Student: The target is a bacterial DUF86 domain-containing protein: MDFAAFRSEPKTIAAVERKLQVISEAAVRLGTQADVLCPGLPWHNIRGIGNWLRHQYDRVDIETLWNTVTDDLPPLKVAVDRALNTPPPA
The starting antibody Fv is: VH: EVQLVESGGGLVQPGGSLRLSCAASGFSLSYYDMSWVRQAPGKGLEWVATIRAITGKTYYLDSVKGRFTISRDSSKNTLYLQMNSLRAEDTAVYYCAPLEGIRRSYWGQGTLVTVSS VL: DIQMTQSPSSLSASVGDRVTITCKASQNVDIRLAWYQQKPGKAPKTLIYLADDLHTGVPSRFSGSGSGTDFTLTISSLQPEDFATYFCLQRNSHPYTFGQGTKVEIK

Folding the sequences together gives this model.
Amino acid sequence: MDFAAFRSEPKTIAAVERKLQVISEAAVRLGTQADVLCPGLPWHNIRGIGNWLRHQYDRVDIETLWNTVTDDLPPLKVAVDRALNTPPPA
Amino acid sequence: EVQLVESGGGLVQPGGSLRLSCAASGFSLSYYDMSWVRQAPGKGLEWVATIRAITGKTYYLDSVKGRFTISRDSSKNTLYLQMNSLRAEDTAVYYCAPLEGIRRSYWGQGTLVTVSS
Amino acid sequence: DIQMTQSPSSLSASVGDRVTITCKASQNVDIRLAWYQQKPGKAPKTLIYLADDLHTGVPSRFSGSGSGTDFTLTISSLQPEDFATYFCLQRNSHPYTFGQGTKVEIK
């Protein structure tokens, strides 16, 4: 899926936003244990994703969301899932 | 009122170091991807570095990788560019701006870095 | 790296003229293309992003079009305040790259 297609897919955007919120909530539950388990990851930023989503005053910035999802998020989701010992549904 | 103010530029010898600052007011830097863009005298614009809002991941122009470090301090609402091992080719006006995420044009006034013997 | 090539490098036009500036990418950049205006001694100002989306407060005489590799900035009726240098920027992949600029001069 390319950026133009992503921009025009409301269901996909909502699913991505929900996945980000779940990852952020999991990082909050881990607290400082996240820093112990996976040092060097940007846990402060990850815990703050929910605030970022809520502070989109005009509308969700699709470019920032796309960049995060395509470049940054997949390794973080794997790390958070392992730390929680709770893999996502298949 | 939204404002971005760059500072820290000056004259420095090759091999020297400078730290640029970009102080923001009227909005929180932590919610936007922030970038440094430079412009050599009489030349065009060149992207230098970006720090992601969400993940804090950093990206750099190849010619500055290993020499420049972009960072931010959310408690001071300030973006930084640490520039080490400066070269004559780094001489430019340096601007900070959110290139993504903001629907209004917010650019600082720029700060001049001159690298010369 | 994706090279952005602007055409023309400079132009002279009269107030009221329709001005067209093009930007060509060496690789597909989707719609992730922005346009900036810069006046002498000033910081750049964002005009358009995502190829055709006007920034807040930008006059409606400015418009953008294109996708993939070929993009156009149009000023439908040039005004005295529009003399400036215009840059495109691709934000599809790192490193982000600007075009070399197009200087617009008023006759």
């Amino acid at each position: 899926m390319d950026f133009a297609a992503f921009r025009s897919e409301p269901k996909t955007i909502a699913a991505v936003e929900r996945k980000l919120q779940v990852i952020s909530e999991a990082a909050v539950r881990l607290g400082t244990q996240a820093d112990v388990l996976c040092p060097g990851l940007p846990w402060h930023n990850i815990r703050g994703i929910g605030n970022w989503l809520r502070h989109q005053y005009d509308r969700v910035d699709i470019e920032t969301l796309w960049n995060t999802v395509t470049d940054d998020l997949p390794p973080l989701k794997v790390a958070v899932d392992r730390a929680l010992n709770t893999p996502p549904p298949a | 009122e939204v404002q971005l103010v760059e500072s820290g530029g000056g004259l420095v010898q090759p091999g020297g170091s400078l730290r640029l600052s970009c102080a923001a007011s009227g909005f929180s830097l932590s919610y936007y991807d922030m970038s440094w863009v430079r412009q050599a005298p009489g030349k065009g614009l060149e992207w230098v570095a970006t720090i992601r809002a969400i993940t804090g991941k950093t990206y750099y122009l190849d010619s500055v990788k290993g020499r420049f470090t972009i960072s931010r301090d959310s408690s001071k609402n300030t973006l930084y560019l640490q520039m080490n091992s400066l070269r004559a080719e780094d001489t430019a006006v340096y601007y900070c701006a959110p290139l993504e995420g903001i629907r209004r044009s917010y650019w600082g006034q720029g700060t001049l870095v001159t690298v010369s013997s | 790296d994706i090279q952005m090539t602007q055409s023309p490098s400079s132009l002279s036009a009269s107030v009221g003229d329709r001005v067209t500036i093009t930007c060509k990418a060496s690789q597909n950049v989707d719609i992730r293309l922005a346009w900036y205006q810069q006046k002498p001694g000033k910081a750049p100002k964002t005009l358009i992003y995502l190829a055709d989306d006007l920034h807040t407060g930008v006059p409606s005489r400015f418009s953008g079009s294109g996708s993939g590799t070929d993009f156009t900035l149009t000023i439908s009726s040039l005004q005295p305040e529009d003399f400036a240098t215009y840059f495109c920027l691709q934000r599809n992949s790192h490193p982000y790259t600007f075009g070399q600029g197009t200087k617009v001069e008023i006759k």
Where do they meet?

Tutor: On a mostly helical face. I use H: and L: for the antibody's chains, numbered sequentially, and no prefix for the target. The heavy chain covers W52 and reaches the acidic D71 and D72, while the light chain meets F3, R7 and E63. Nothing here is measured: every structure and effect on binding is a model's prediction.

Student: What is the impact of H:R52Y/H:K57R/L:Y49W?

Tutor: Predicted binding strength increases, making this the best design so far. In CDR-H2, H:R52 had salt bridges to D71 and D72. Tyrosine instead lies against N67 and D71 and hydrogen-bonds to D71, while H:R57 gains a bridge to D72. Framework L:W49 makes no lasting contact. The loop seems to redistribute its hold on the acids, though no mutation can be credited alone.

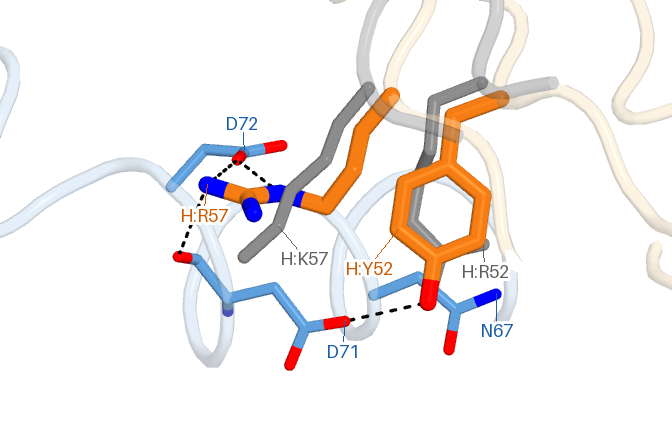
H:R52Y/H:K57R beside N67, D71 and D72, with old side chains gray, new ones orange and target residues blue. Each close-up shows one of several predicted models, with close polar atoms joined by dashes; the description keeps to bonds found in a majority of the models.

Student: Does H:T55H disrupt association?

Tutor: Yes, severely in the prediction, so it is dropped. This CDR-H2 threonine touches and hydrogen-bonds to D72. Histidine leaves no reliable pose, perhaps because its ring is too bulky here.

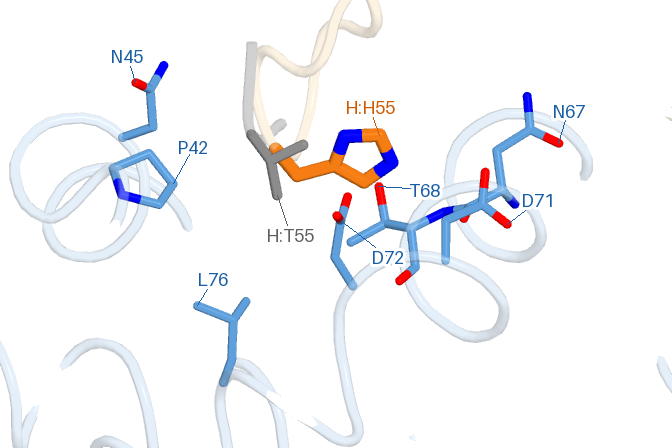
H:T55H overlaid on the earlier pose, near N45, D71 and D72.

Student: What comes of H:L99G/H:E100T/H:I102T/L:D52S?

Tutor: A predicted improvement, and all four carry forward. In CDR-H3, H:T100 gives up glutamate's hydrogen bond to N67 for one to D61, and H:T102 settles against D61. Positions H:99 and L:52 make no steady contact either way. Small neutral side chains plausibly suit this acidic patch.

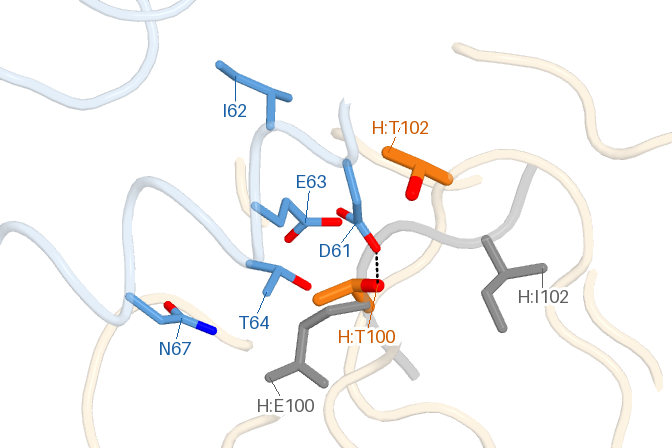
H:E100T/H:I102T near D61, E63 and N67.

Student: Is binding stronger or weaker with H:Y32F?

Tutor: Neither; it is predicted to be about equal, so tyrosine stays. Both rings only graze D61 from CDR-H1, suggesting the hydroxyl matters little.

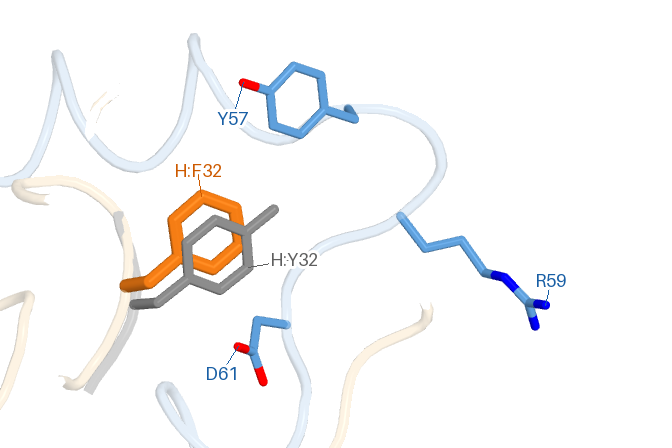
H:Y32F near Y57, R59 and D61.

Student: How does H:G56I/L:R32K affect binding?

Tutor: Predicted strength falls sharply, and both are discarded. No trustworthy pose emerges. L:R32 in CDR-L1 touches F3, bridges to E63 and hydrogen-bonds to N67, a combination lysine may not manage. Isolating blame is impossible, since isoleucine could also strain CDR-H2 near N45.

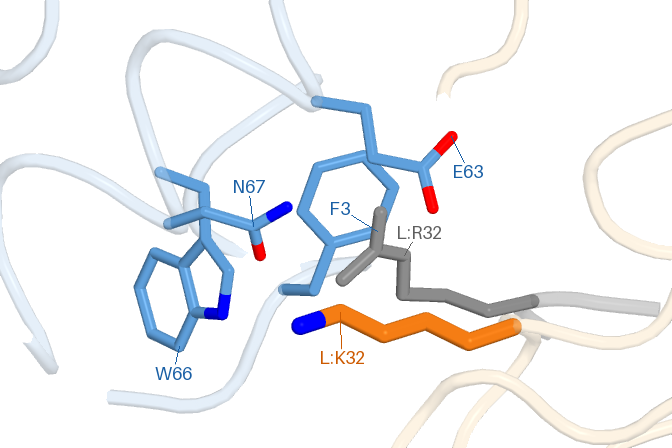
L:R32K among F3, E63, W66 and N67.

Student: Does H:T55P/L:L50M disrupt association?

Tutor: Yes, the model predicts a large loss, so neither stays. Proline gains a backbone hydrogen bond to N45 but cannot keep threonine's bond to D72, and H:Y52 loses D71. In CDR-L2, methionine retains leucine's contacts and adds I62, which points tentatively to the proline.

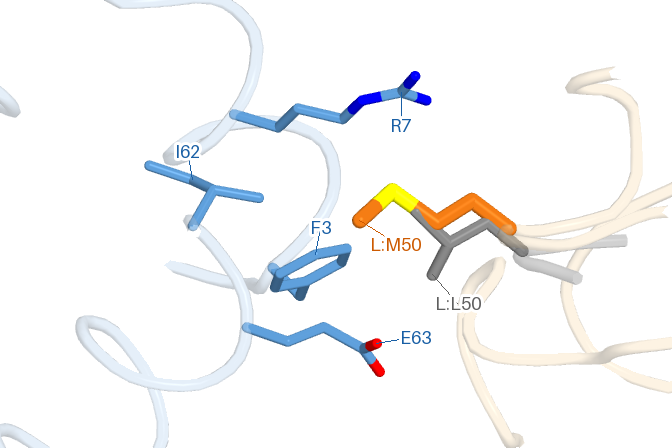
L:L50M beside F3, R7, I62 and E63.

Student: What is the outcome of H:D33F/H:G56R?

Tutor: A predicted reduction; both are dropped. Phenylalanine in CDR-H1 touches T64 and N67 but loses aspartate's hydrogen bond to N67, and H:R56 merely brushes N45. H:I54 also loses T64 and T68, so added bulk may displace CDR-H2.

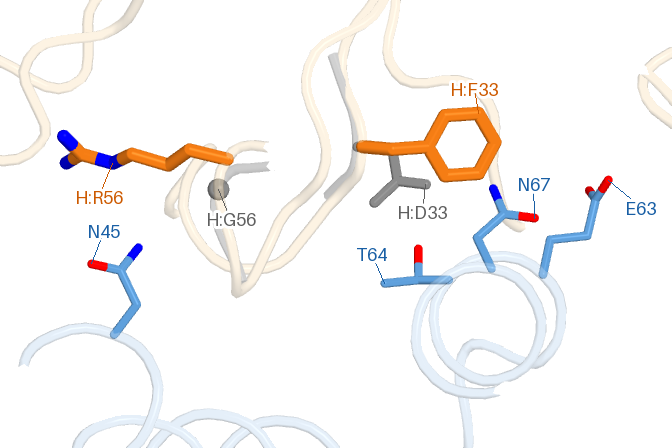
H:D33F/H:G56R near N45, T64 and N67.

Student: Stronger or weaker with H:Y52A/H:T55N?

Tutor: Weaker, by prediction, and neither is kept. Asparagine preserves the hydrogen bond to D72, but alanine reaches neither N67 nor D71, and H:Y59 loses its bond to D71. The missing ring is the likelier cause.

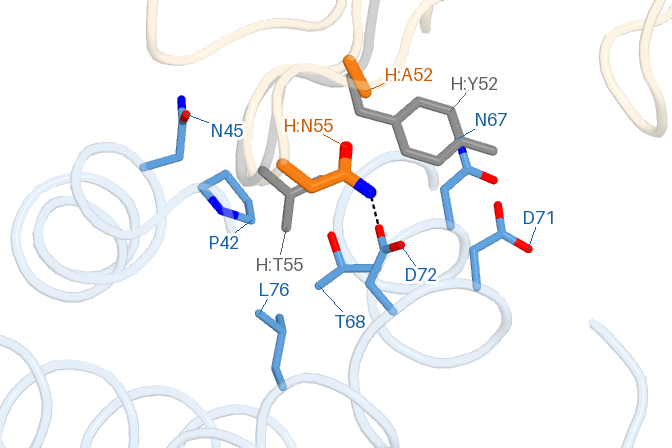
H:Y52A/H:T55N near N67, D71 and D72.

Student: What is the impact of H:R103K/H:S105L?

Tutor: Computed binding strength increases, giving a new best design so far. Neither new CDR-H3 residue holds the target, and the old arginine only skimmed D58. Elsewhere, H:T100 now rests against D61 and L:W49 against E63, so the effect may be indirect.

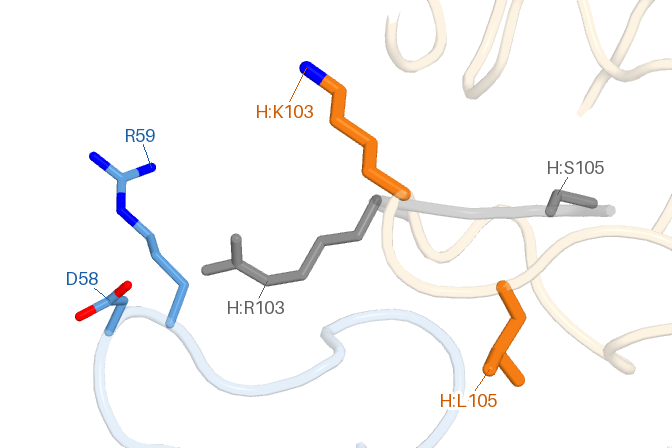
H:R103K/H:S105L with D58 and R59.

Student: Does H:Y31F/H:I54L/H:T55K/L:R91F disrupt association?

Tutor: Yes, heavily in the model, so all are discarded. No dependable pose remains. Previously, H:Y31 in CDR-H1 hydrogen-bonded to H55, H:I54 nestled against I49 and W52, H:T55 bonded to D72, and L:R91 in CDR-L3 grazed E63. Lost hydroxyls or altered shape could each be responsible.

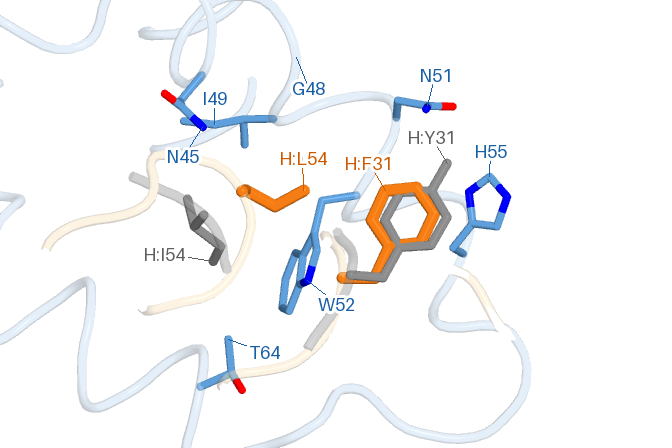
H:Y31F/H:I54L overlaid on the earlier pose, near I49, W52 and H55.

Student: What comes of H:Y59F/L:H94K/L:Y96F?

Tutor: A large predicted reduction, and none is kept. H:F59 in CDR-H2 lacks the hydroxyl that bonded to D71. In CDR-L3, L:K94 gains a salt bridge to D71, while L:F96 loses a faint contact with N67. The new charge pair apparently cannot compensate.

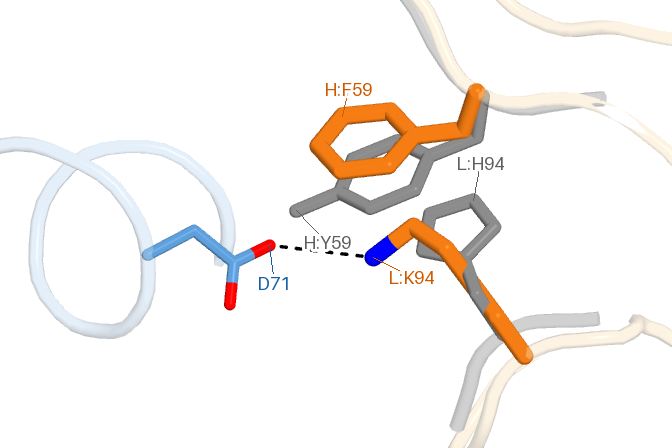
H:Y59F/L:H94K beside D71.

Student: Stronger or weaker with H:A53V/L:D30S?

Tutor: Weaker in the prediction, so both go. Valine in CDR-H2 presses against W52, which alanine only brushed. Serine in CDR-L1 removes a like charge near D2, but loses aspartate's hold on F3, keeping only the hydrogen bond to A4's backbone. Either change could hurt.

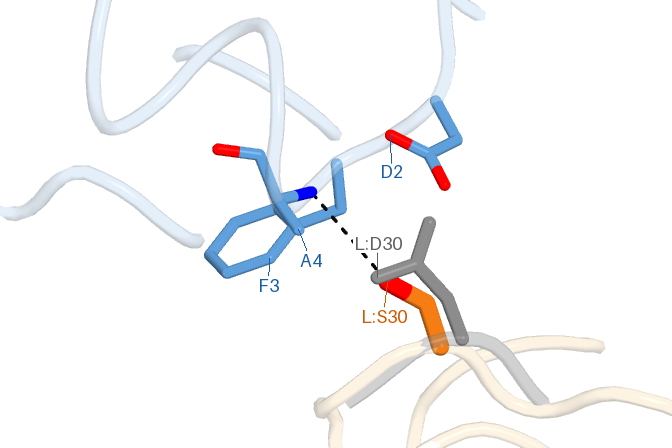
L:D30S beside D2, F3 and A4.

Student: How does H:Y52R/L:D30S/L:D53E affect binding?

Tutor: Predicted strength decreases, and these are dropped. Arginine regains bridges to D71 and D72, while H:Y59 shifts from D71 to D72. Glutamate in CDR-L2 keeps the bridge to R7. L:S30 loses both backbone hydrogen bonds to F3 and A4, which may outweigh the added charge pairs.

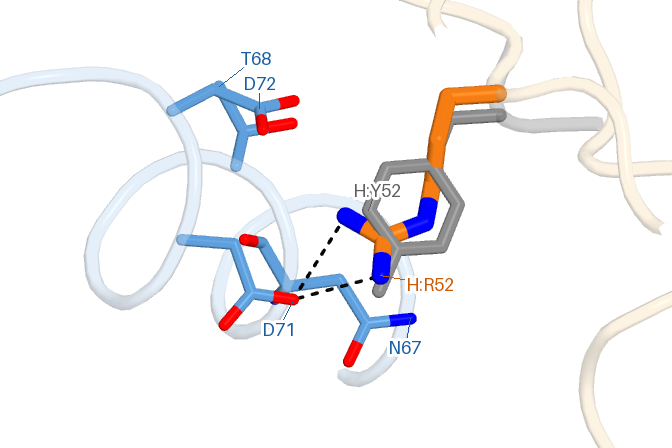
H:Y52R near N67, D71 and D72.

Student: Does H:S28T disrupt association?

Tutor: No, association is predicted to improve, and this becomes the best design so far. Neither residue at this CDR-H1 position holds the target. CDR-H3 gains contacts with T64, D61 and D58, while H:I54 loses T64. How a distant methyl group would cause that is unclear.

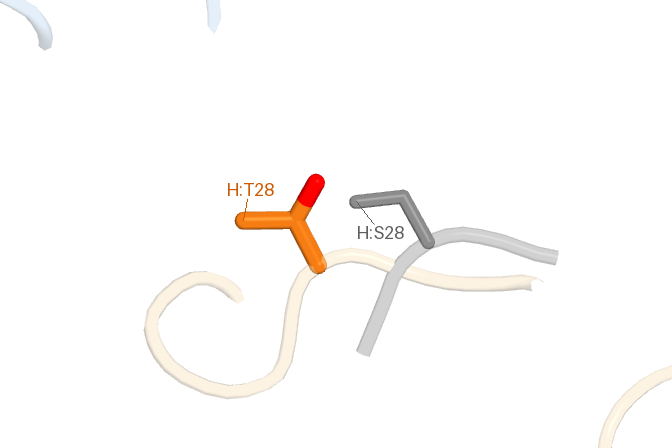
H:S28T, with no target residue close enough to draw.

Student: What is the outcome of H:A53L?

Tutor: A steep predicted reduction, so alanine stays. Leucine pushes against W52 and T64, while H:R57 loses D71 and H:T100 loses T64. Together with the valine variant, this suggests there is little room here.

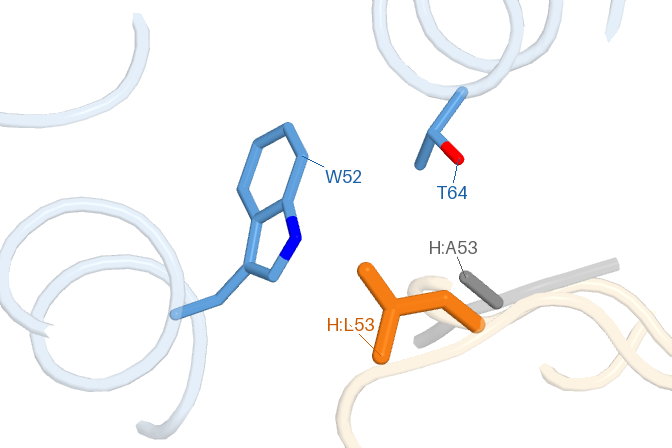
H:A53L beside W52 and T64.

Student: Stronger or weaker with H:Y52R/H:T100Q/L:W49Y/L:D53E?

Tutor: Much weaker, as predicted by the model, and none is kept. Glutamine hydrogen-bonds to T64 instead of D61, and both it and L:Y49 lose contact with E63. H:R52 bridges to D71 and L:E53 to R7. The loosened hold on D61 and E63 may explain the loss.

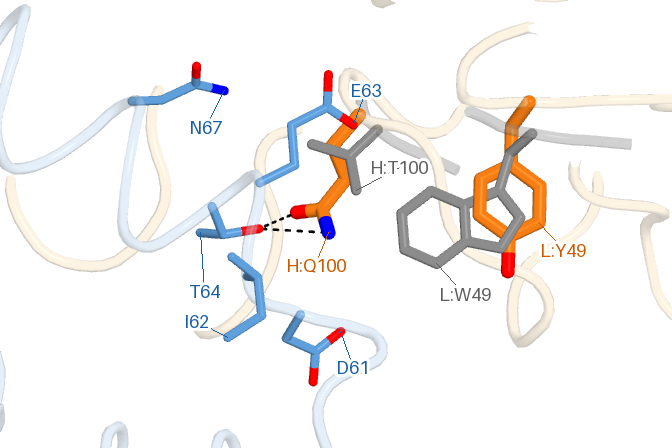
H:T100Q/L:W49Y near D61, E63 and T64.

Student: Which design is best overall?

Tutor: The one combining H:R52Y/H:K57R/L:Y49W, H:L99G/H:E100T/H:I102T/L:D52S, H:R103K/H:S105L and H:S28T. It has a confident modelled interface and is predicted to bind far better than the start: VH: EVQLVESGGGLVQPGGSLRLSCAASGFTLSYYDMSWVRQAPGKGLEWVATIYAITGRTYYLDSVKGRFTISRDSSKNTLYLQMNSLRAEDTAVYYCAPGTGTKRLYWGQGTLVTVSS VL: DIQMTQSPSSLSASVGDRVTITCKASQNVDIRLAWYQQKPGKAPKTLIWLASDLHTGVPSRFSGSGSGTDFTLTISSLQPEDFATYFCLQRNSHPYTFGQGTKVEIK

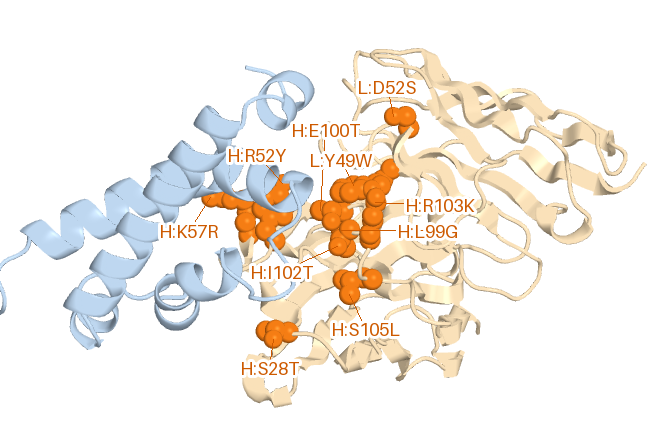
The final complex, target pale blue and binder pale orange, with mutated side chains as orange spheres.

Student: What does this target want from a binder?

Tutor: The predictions favor hydrogen-bond donors around D71 and D72: tyrosines at H:52 and H:59, threonine at H:55 and arginine at H:57. They favor H:Y31 and H:I54 against W52, H:D33 bonding to N67, and small polar residues at H:100 and H:102 by D61. On the light chain, they retain L:D30 at the backbone of F3 and A4, L:L50 against F3, L:R32 and L:R91 paired with E63, and L:D53 with R7.

They disfavor bulk at H:53 and H:55 and, less certainly, at H:33 and H:56, as well as giving up existing hydrogen bonds for extra salt bridges. Most mutations come in groups, so many of these preferences remain inferences.